# Designing a nanobody against a stress-response A/B barrel protein

The target is a stress-response A/B barrel domain-containing protein from Bacteroidota.

Target sequence: MIHHIVMFKLSDTENRALKEHNKRELKKRLEALPPKIDVIRSMEVGINVKESPRAFDVVLVSTFDNLDDLETYRVHPAHQEVVSYVGQIREQTASVDYEM

Starting nanobody, numbered sequentially along the chain: DVQLVESGGGLVQPGGSLRLSCAASGRTFSTYAMGWFRQAPGKEREFVVAIFPGGTTVDAVSLEGRFTISRDNAKNTVYLQINSLRPEDTAVYYCASVIADFDTVTYKAESYDYWGQGTLVTVSS

A model of the two together, with the target as the first chain:
Amino acid sequence: MIHHIVMFKLSDTENRALKEHNKRELKKRLEALPPKIDVIRSMEVGINVKESPRAFDVVLVSTFDNLDDLETYRVHPAHQEVVSYVGQIREQTASVDYEM
Amino acid sequence: DVQLVESGGGLVQPGGSLRLSCAASGRTFSTYAMGWFRQAPGKEREFVVAIFPGGTTVDAVSLEGRFTISRDNAKNTVYLQINSLRPEDTAVYYCASVIADFDTVTYKAESYDYWGQGTLVTVSS
Repeated sequence: MIHHIVMFKLSDTENRALKEHNKRELKKRLEALPPKIDVIRSMEVGINVKESPRAFDVVLVSTFDNLDDLETYRVHPAHQEVVSYVGQIREQTASVDYEM
Repeated sequence: DVQLVESGGGLVQPGGSLRLSCAASGRTFSTYAMGWFRQAPGKEREFVVAIFPGGTTVDAVSLEGRFTISRDNAKNTVYLQINSLRPEDTAVYYCASVIADFDTVTYKAESYDYWGQGTLVTVSS
């Protein structure tokens, strides 16, 4: 089983309400993926609640059967729509893919 | 495997315009972020412009919007429109691709997995 973890740091804006909206919108878009993409075994999306200079804003925690299924997810049109959105609002990402 | 072939380079006068094409083959084109880079003689390869699968673009700020990227998924082709050409735009222009993901950083050459052979643009007076 593959665990796919992604942390997103969203771009700072002068408008705090916009940054909070973008966090919720990203969460909403990510959570819409499991009904559309059969290879997603599990998916959780969290918004950070503890502010610090090093904290990221949103975390994706997901699982897949194997790396081939992770690749199927990665190229899926629904996932690519979220990738395009992330490209507009993201400052930084970090990821880990591990097997258990 | 992906193959990228650039075309449309040539000799142009200052102030002119040129459209470069990059034809892609292989895997599904619609999942690729596509970028244009250039390398002038004696200089390092530099980022010009890129486009995500969904159409979002990223431009090099120093190029002041004179370079416009577009894509035609039906033809598996990405284009670079270059306007108001200057002698300093003389370079080999390279097309590059990578399957887009959340961590794709389009302005870094090391983010791209596949590269074309390049097409030469020469701007002279």

All structures and binding outcomes here are computed predictions, not measurements.

## 1. F102→S

The binder's F102, in CDR3, nestles among the target's strand residues V6 and F8 and helical residues L30, H79, V82, V83 and V86. As I read the prediction, F102→S is a loss for binding relative to the starting design. No reliable pose emerges. Small, polar serine probably cannot fill this largely hydrophobic pocket.

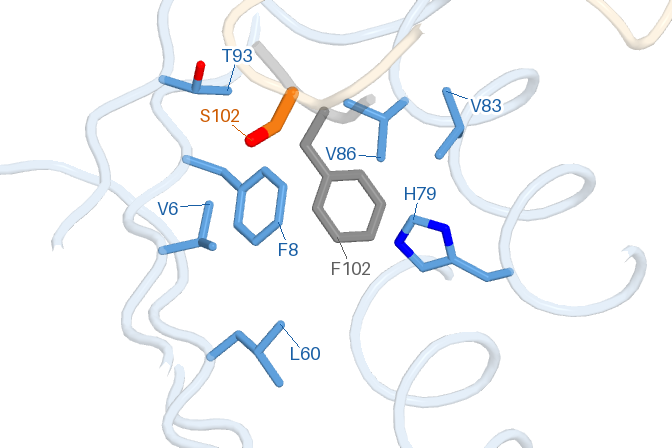
F102→S overlaid on the earlier pose near target V6, F8 and V83, with the old side chain gray, the new orange and target residues blue. In every panel, a dashed line is a polar contact in that particular model; the discussion ignores those that don't recur across predictions.

## 2. G55→P

The binder's G55, in CDR2, only grazes target S84. With G55→P in place, predicted binding is about the same as for the current lead, still the starting design. Proline's contact is just as marginal, and glycine stays.

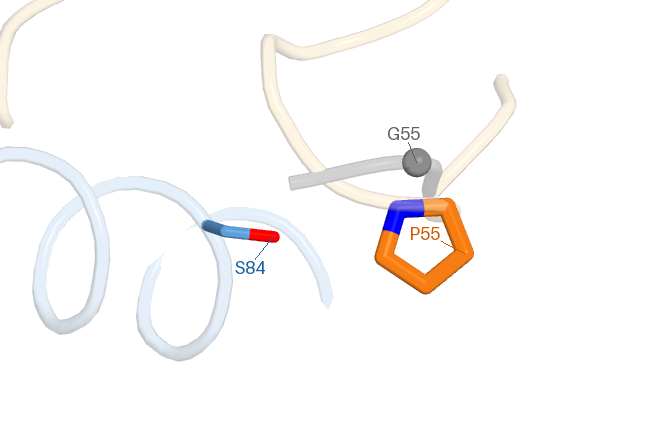
G55→P beside target S84.

## 3. D101→M

In CDR3, the binder's D101 lies against target R74 and forms a salt bridge with it. With D101→M, the binder is predicted to underperform the current lead. Its placement is uncertain, but methionine's lack of negative charge is a likely cause.

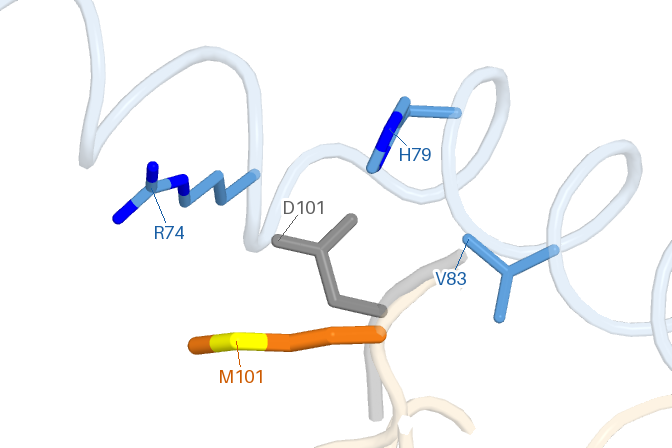
D101→M with target R74, H79 and V83.

## 4. G54→L + A100→G + T104→S

The binder's G54, in CDR2, skims target S84, while A100 and T104, in CDR3, make backbone hydrogen bonds to target Q80 and R90, respectively. Next to the current lead, this variant is expected to bind worse. It has no dependable pose. Glycine may loosen CDR3, but no single substitution can be blamed.

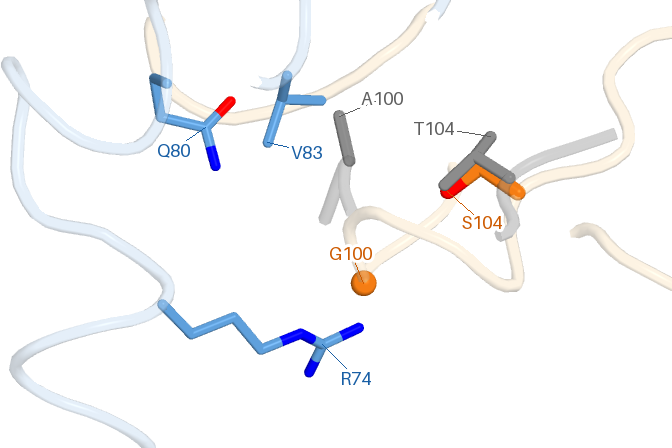
A100→G and T104→S overlaid on the earlier pose, with target R74, Q80 and V83.

## 5. T106→L

The binder's T106, in CDR3, makes no lasting contact with the target. T106→L brings a gain in predicted affinity and becomes the current lead. Leucine makes no lasting contact either, so the contacts do not explain the gain.

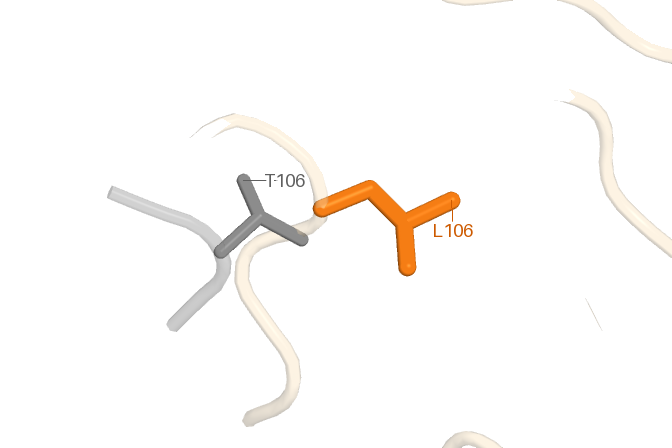
T106→L, with no target residue close enough to draw.

## 6. F52→Y

In CDR2, the binder's F52 rests against S84 on a target helix. The F52→Y variant is predicted to perform better than the current lead and replaces it. Tyrosine touches target V83 as well as S84. A ring bearing a hydroxyl may suit this partly nonpolar, partly polar surface.

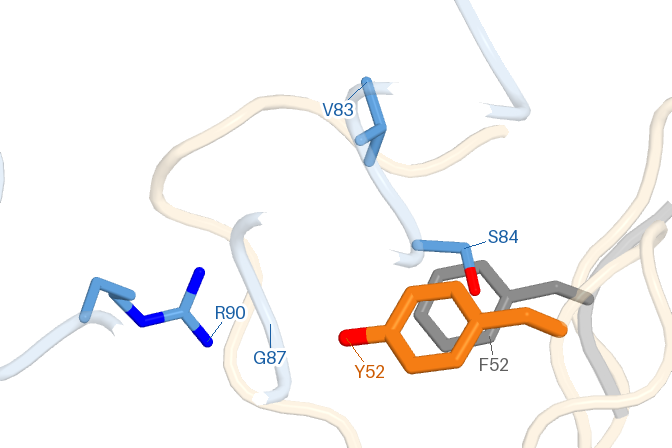
F52→Y with target V83, S84, G87 and R90.

## 7. T31→L + Y52→F + A100→P

The binder's T31, in CDR1, brushes target V75 and Q80. Its Y52 touches target V83 and S84, and its A100 has a backbone hydrogen bond to Q80. I read this combination as a large loss for predicted binding.

L31 meets target V75 and P77, F52 gives up V83, and P100 keeps the backbone bond while pressing against Q80 and V83. Elsewhere, the salt bridge from binder D101 to target R74 disappears, which may contribute to the loss.

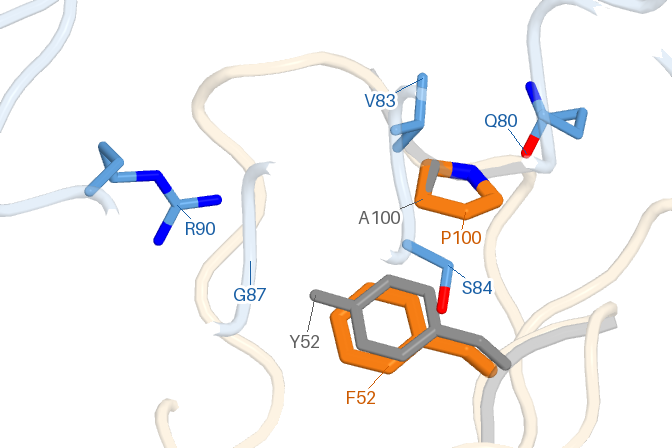
Y52→F and A100→P near target Q80, V83 and S84.

## 8. T31→L

Here only the binder's T31 changes, at its faint contact with target V75 and Q80. With T31→L in place, modelled binding is weaker than for the current lead. Leucine again lies against target V75 and P77, so added contact need not help, and the cause of the loss is unclear. The drop is smaller than in variant 7, suggesting that T31→L was not the whole problem there.

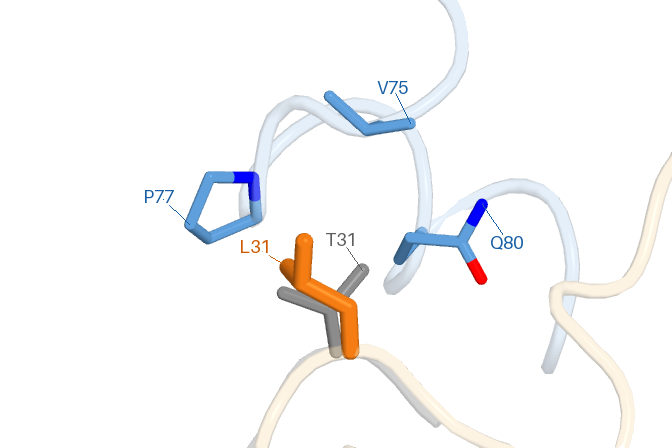
T31→L with target V75, P77 and Q80.

## 9. A33→L + Y52→F + S111→D

The binder's A33 (CDR1) and S111 (CDR3) have no persistent target contact, whereas its Y52 touches target V83 and S84. This variant is computed to underperform the current lead.

F52 keeps those contacts, and L33 and D111 gain none. Binder P53 now meets target Q80, but binder T56 loses its hydrogen bond to target S84 and its contact with Q88. CDR2 may have shifted unfavorably, though the responsible substitution is not isolated.

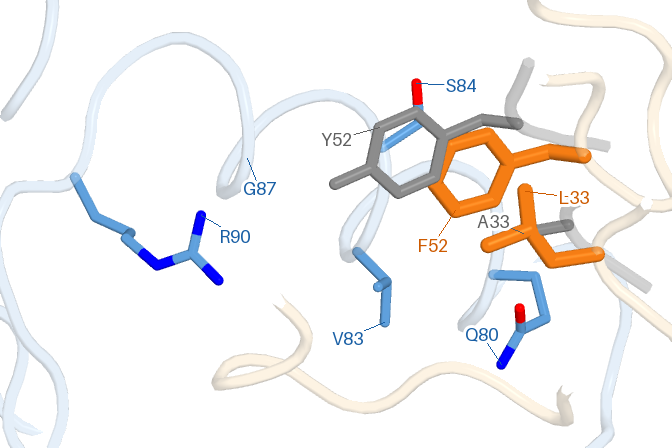
Y52→F and A33→L with target Q80, V83 and S84.

## 10. D101→P

The binder's D101 still pairs with target R74. Next to the current lead, the D101→P variant is predicted to bind far worse, and it cannot be placed reliably. Like methionine, proline removes the charge. It also restricts the backbone, perhaps distorting the loop beside binder F102.

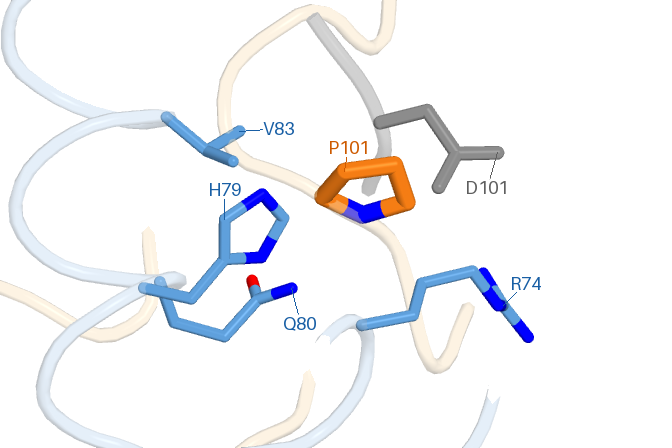
D101→P overlaid on the earlier pose near target R74, H79 and Q80.

## 11. F102→L

In the current lead, F102 contacts target V6, F8, H79, V82, V83 and V86, with a backbone hydrogen bond to R90. F102→L yields a loss in predicted affinity. Leucine retains all of these except H79, and binder D103 gains contact with target T93. The smaller side chain probably fills the pocket less completely.

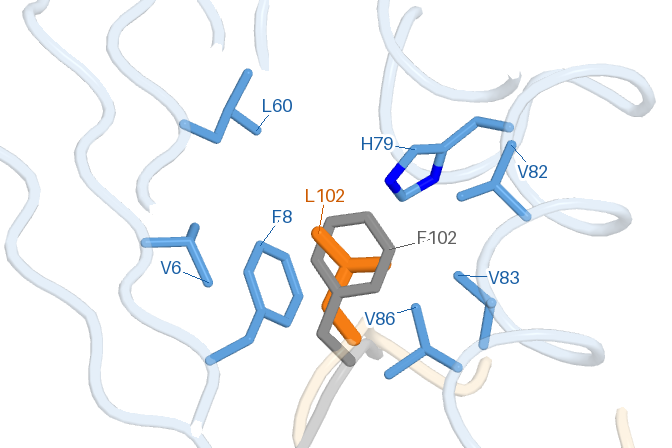
F102→L among target V6, F8, H79, V82, V83 and V86.

## 12. F102→H

This substitution puts a different ring in place of the binder's pocket-filling F102. Against the target, the F102→H variant is expected to perform far worse than the current lead. No trustworthy pose results. Histidine is aromatic but polar, so together with serine and leucine it suggests that the pocket needs both bulk and hydrophobicity.

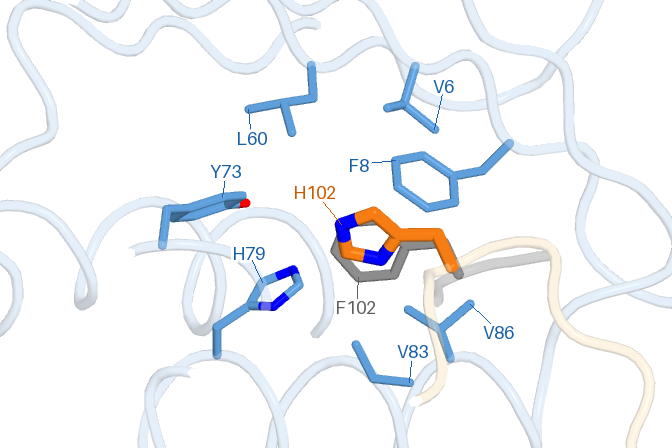
F102→H near target V6, F8, Y73 and H79.

## 13. G54→D + T56→N + A100→P

In the current lead, G54 has no stable target contact, T56 hydrogen-bonds to target S84 and touches Q88, and A100 makes its backbone bond to target Q80. I see this combination as a gain for predicted binding, and it becomes the current lead.

D54 and N56 both hydrogen-bond to target S84, although the Q88 contact goes. P100 keeps the backbone bond and adds packing against target Q80 and V83. Extra polar bonding and a stiffer CDR3 could both help, but neither is isolated. A100→P also appeared in the much poorer variant 7, so a combination's outcome says little about each member.

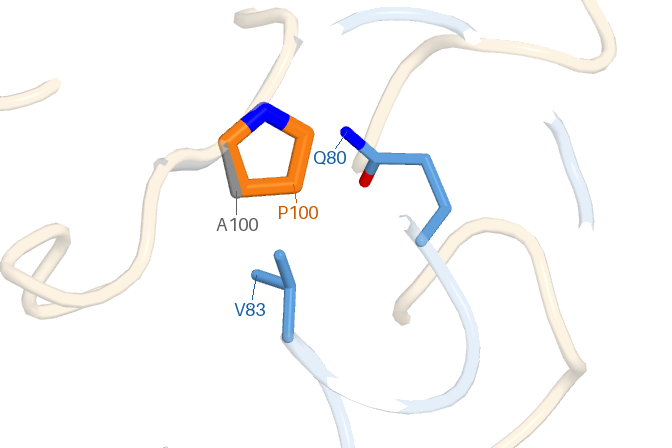
A100→P with target Q80 and V83.

## 14. Y52→F

The binder's Y52 still sits against target V83 and S84. With Y52→F alone in place, computed binding is weaker than for the current lead. Phenylalanine touches the same residues. As in variant 6, the hydroxyl appears to matter, though the contacts do not show how.

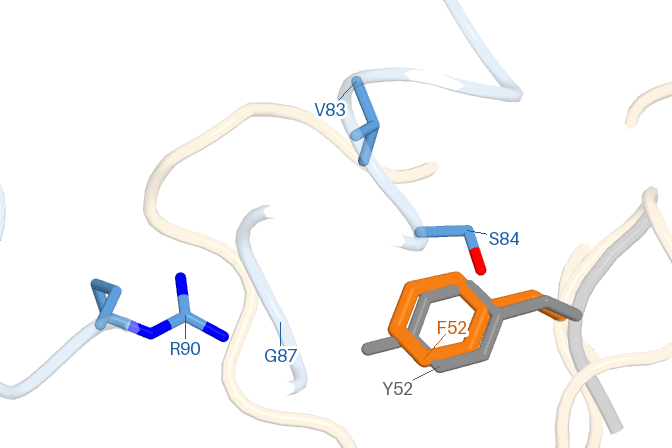
Y52→F with target V83, S84, G87 and R90.

## 15. S111→D

The binder's S111 has no sustained contact with the target. With S111→D, the binder is predicted to perform like the current lead, so serine stays. Aspartate also finds no partner, which probably explains the indifference.

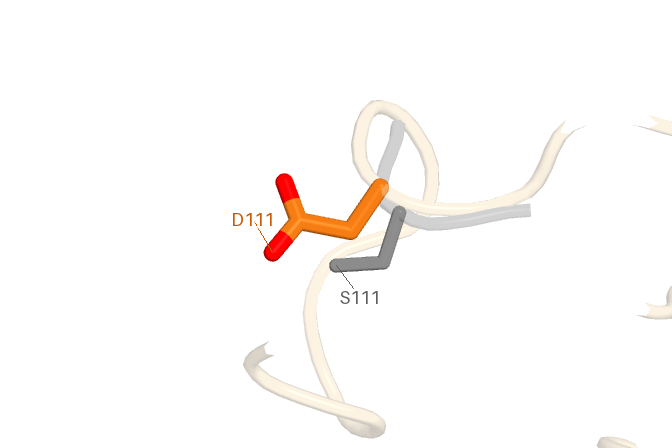
S111→D, with no target residue near enough to show.

## 16. Y52→Q

This substitution removes the binder's Y52 ring from beside target V83 and S84. Next to the current lead, the Y52→Q variant is predicted to bind worse. Glutamine touches and hydrogen-bonds to S84 but loses V83, and binder P100 no longer nestles against target Q80 and V83. A new hydrogen bond apparently cannot replace the ring, which may also support CDR3.

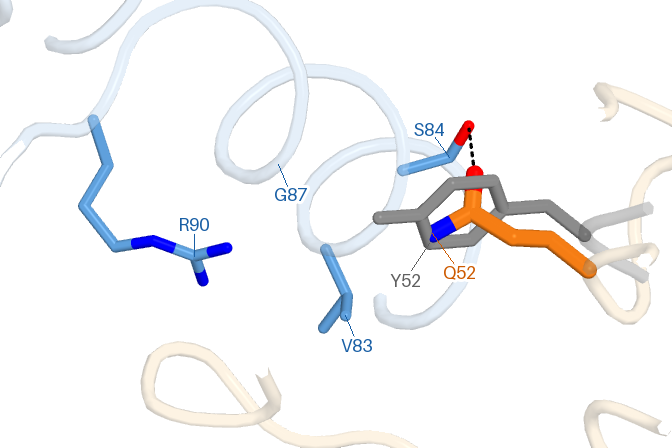
Y52→Q with target V83, S84, G87 and R90.

## What this target wants from a binder

The best design is variant 13, carrying F52→Y + G54→D + T56→N + A100→P + T106→L. It is predicted to bind far better than the start, with moderate confidence in its modelled interface.

Final sequence: DVQLVESGGGLVQPGGSLRLSCAASGRTFSTYAMGWFRQAPGKEREFVVAIYPDGNTVDAVSLEGRFTISRDNAKNTVYLQINSLRPEDTAVYYCASVIPDFDTVLYKAESYDYWGQGTLVTVSS

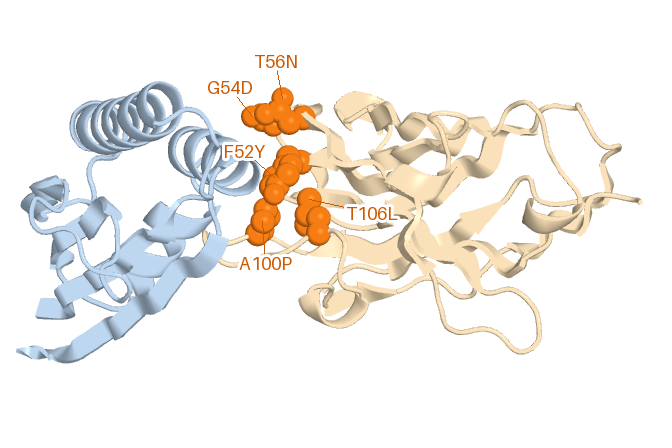
The final complex, with the target pale blue, the binder pale orange and side chains that differ from the start as orange spheres.

In CDR3, the predictions favor a large hydrophobic ring at binder position 102, between the target's strand and helix, and an acidic residue at 101 facing target R74. Around them, binder I99, P100 and T104 make backbone hydrogen bonds to target R74, Q80 and R90, respectively. Leucine is favored over threonine at 106, for reasons the contacts leave open.

In CDR2, they favor tyrosine at 52, against target V83 and S84. Short polar side chains at 54 and 56, both bonding to S84, are supported only as a set with proline at 100.

They argue against smaller or polar residues at binder position 102, methionine or proline at 101, phenylalanine or glutamine at 52, and leucine at 31.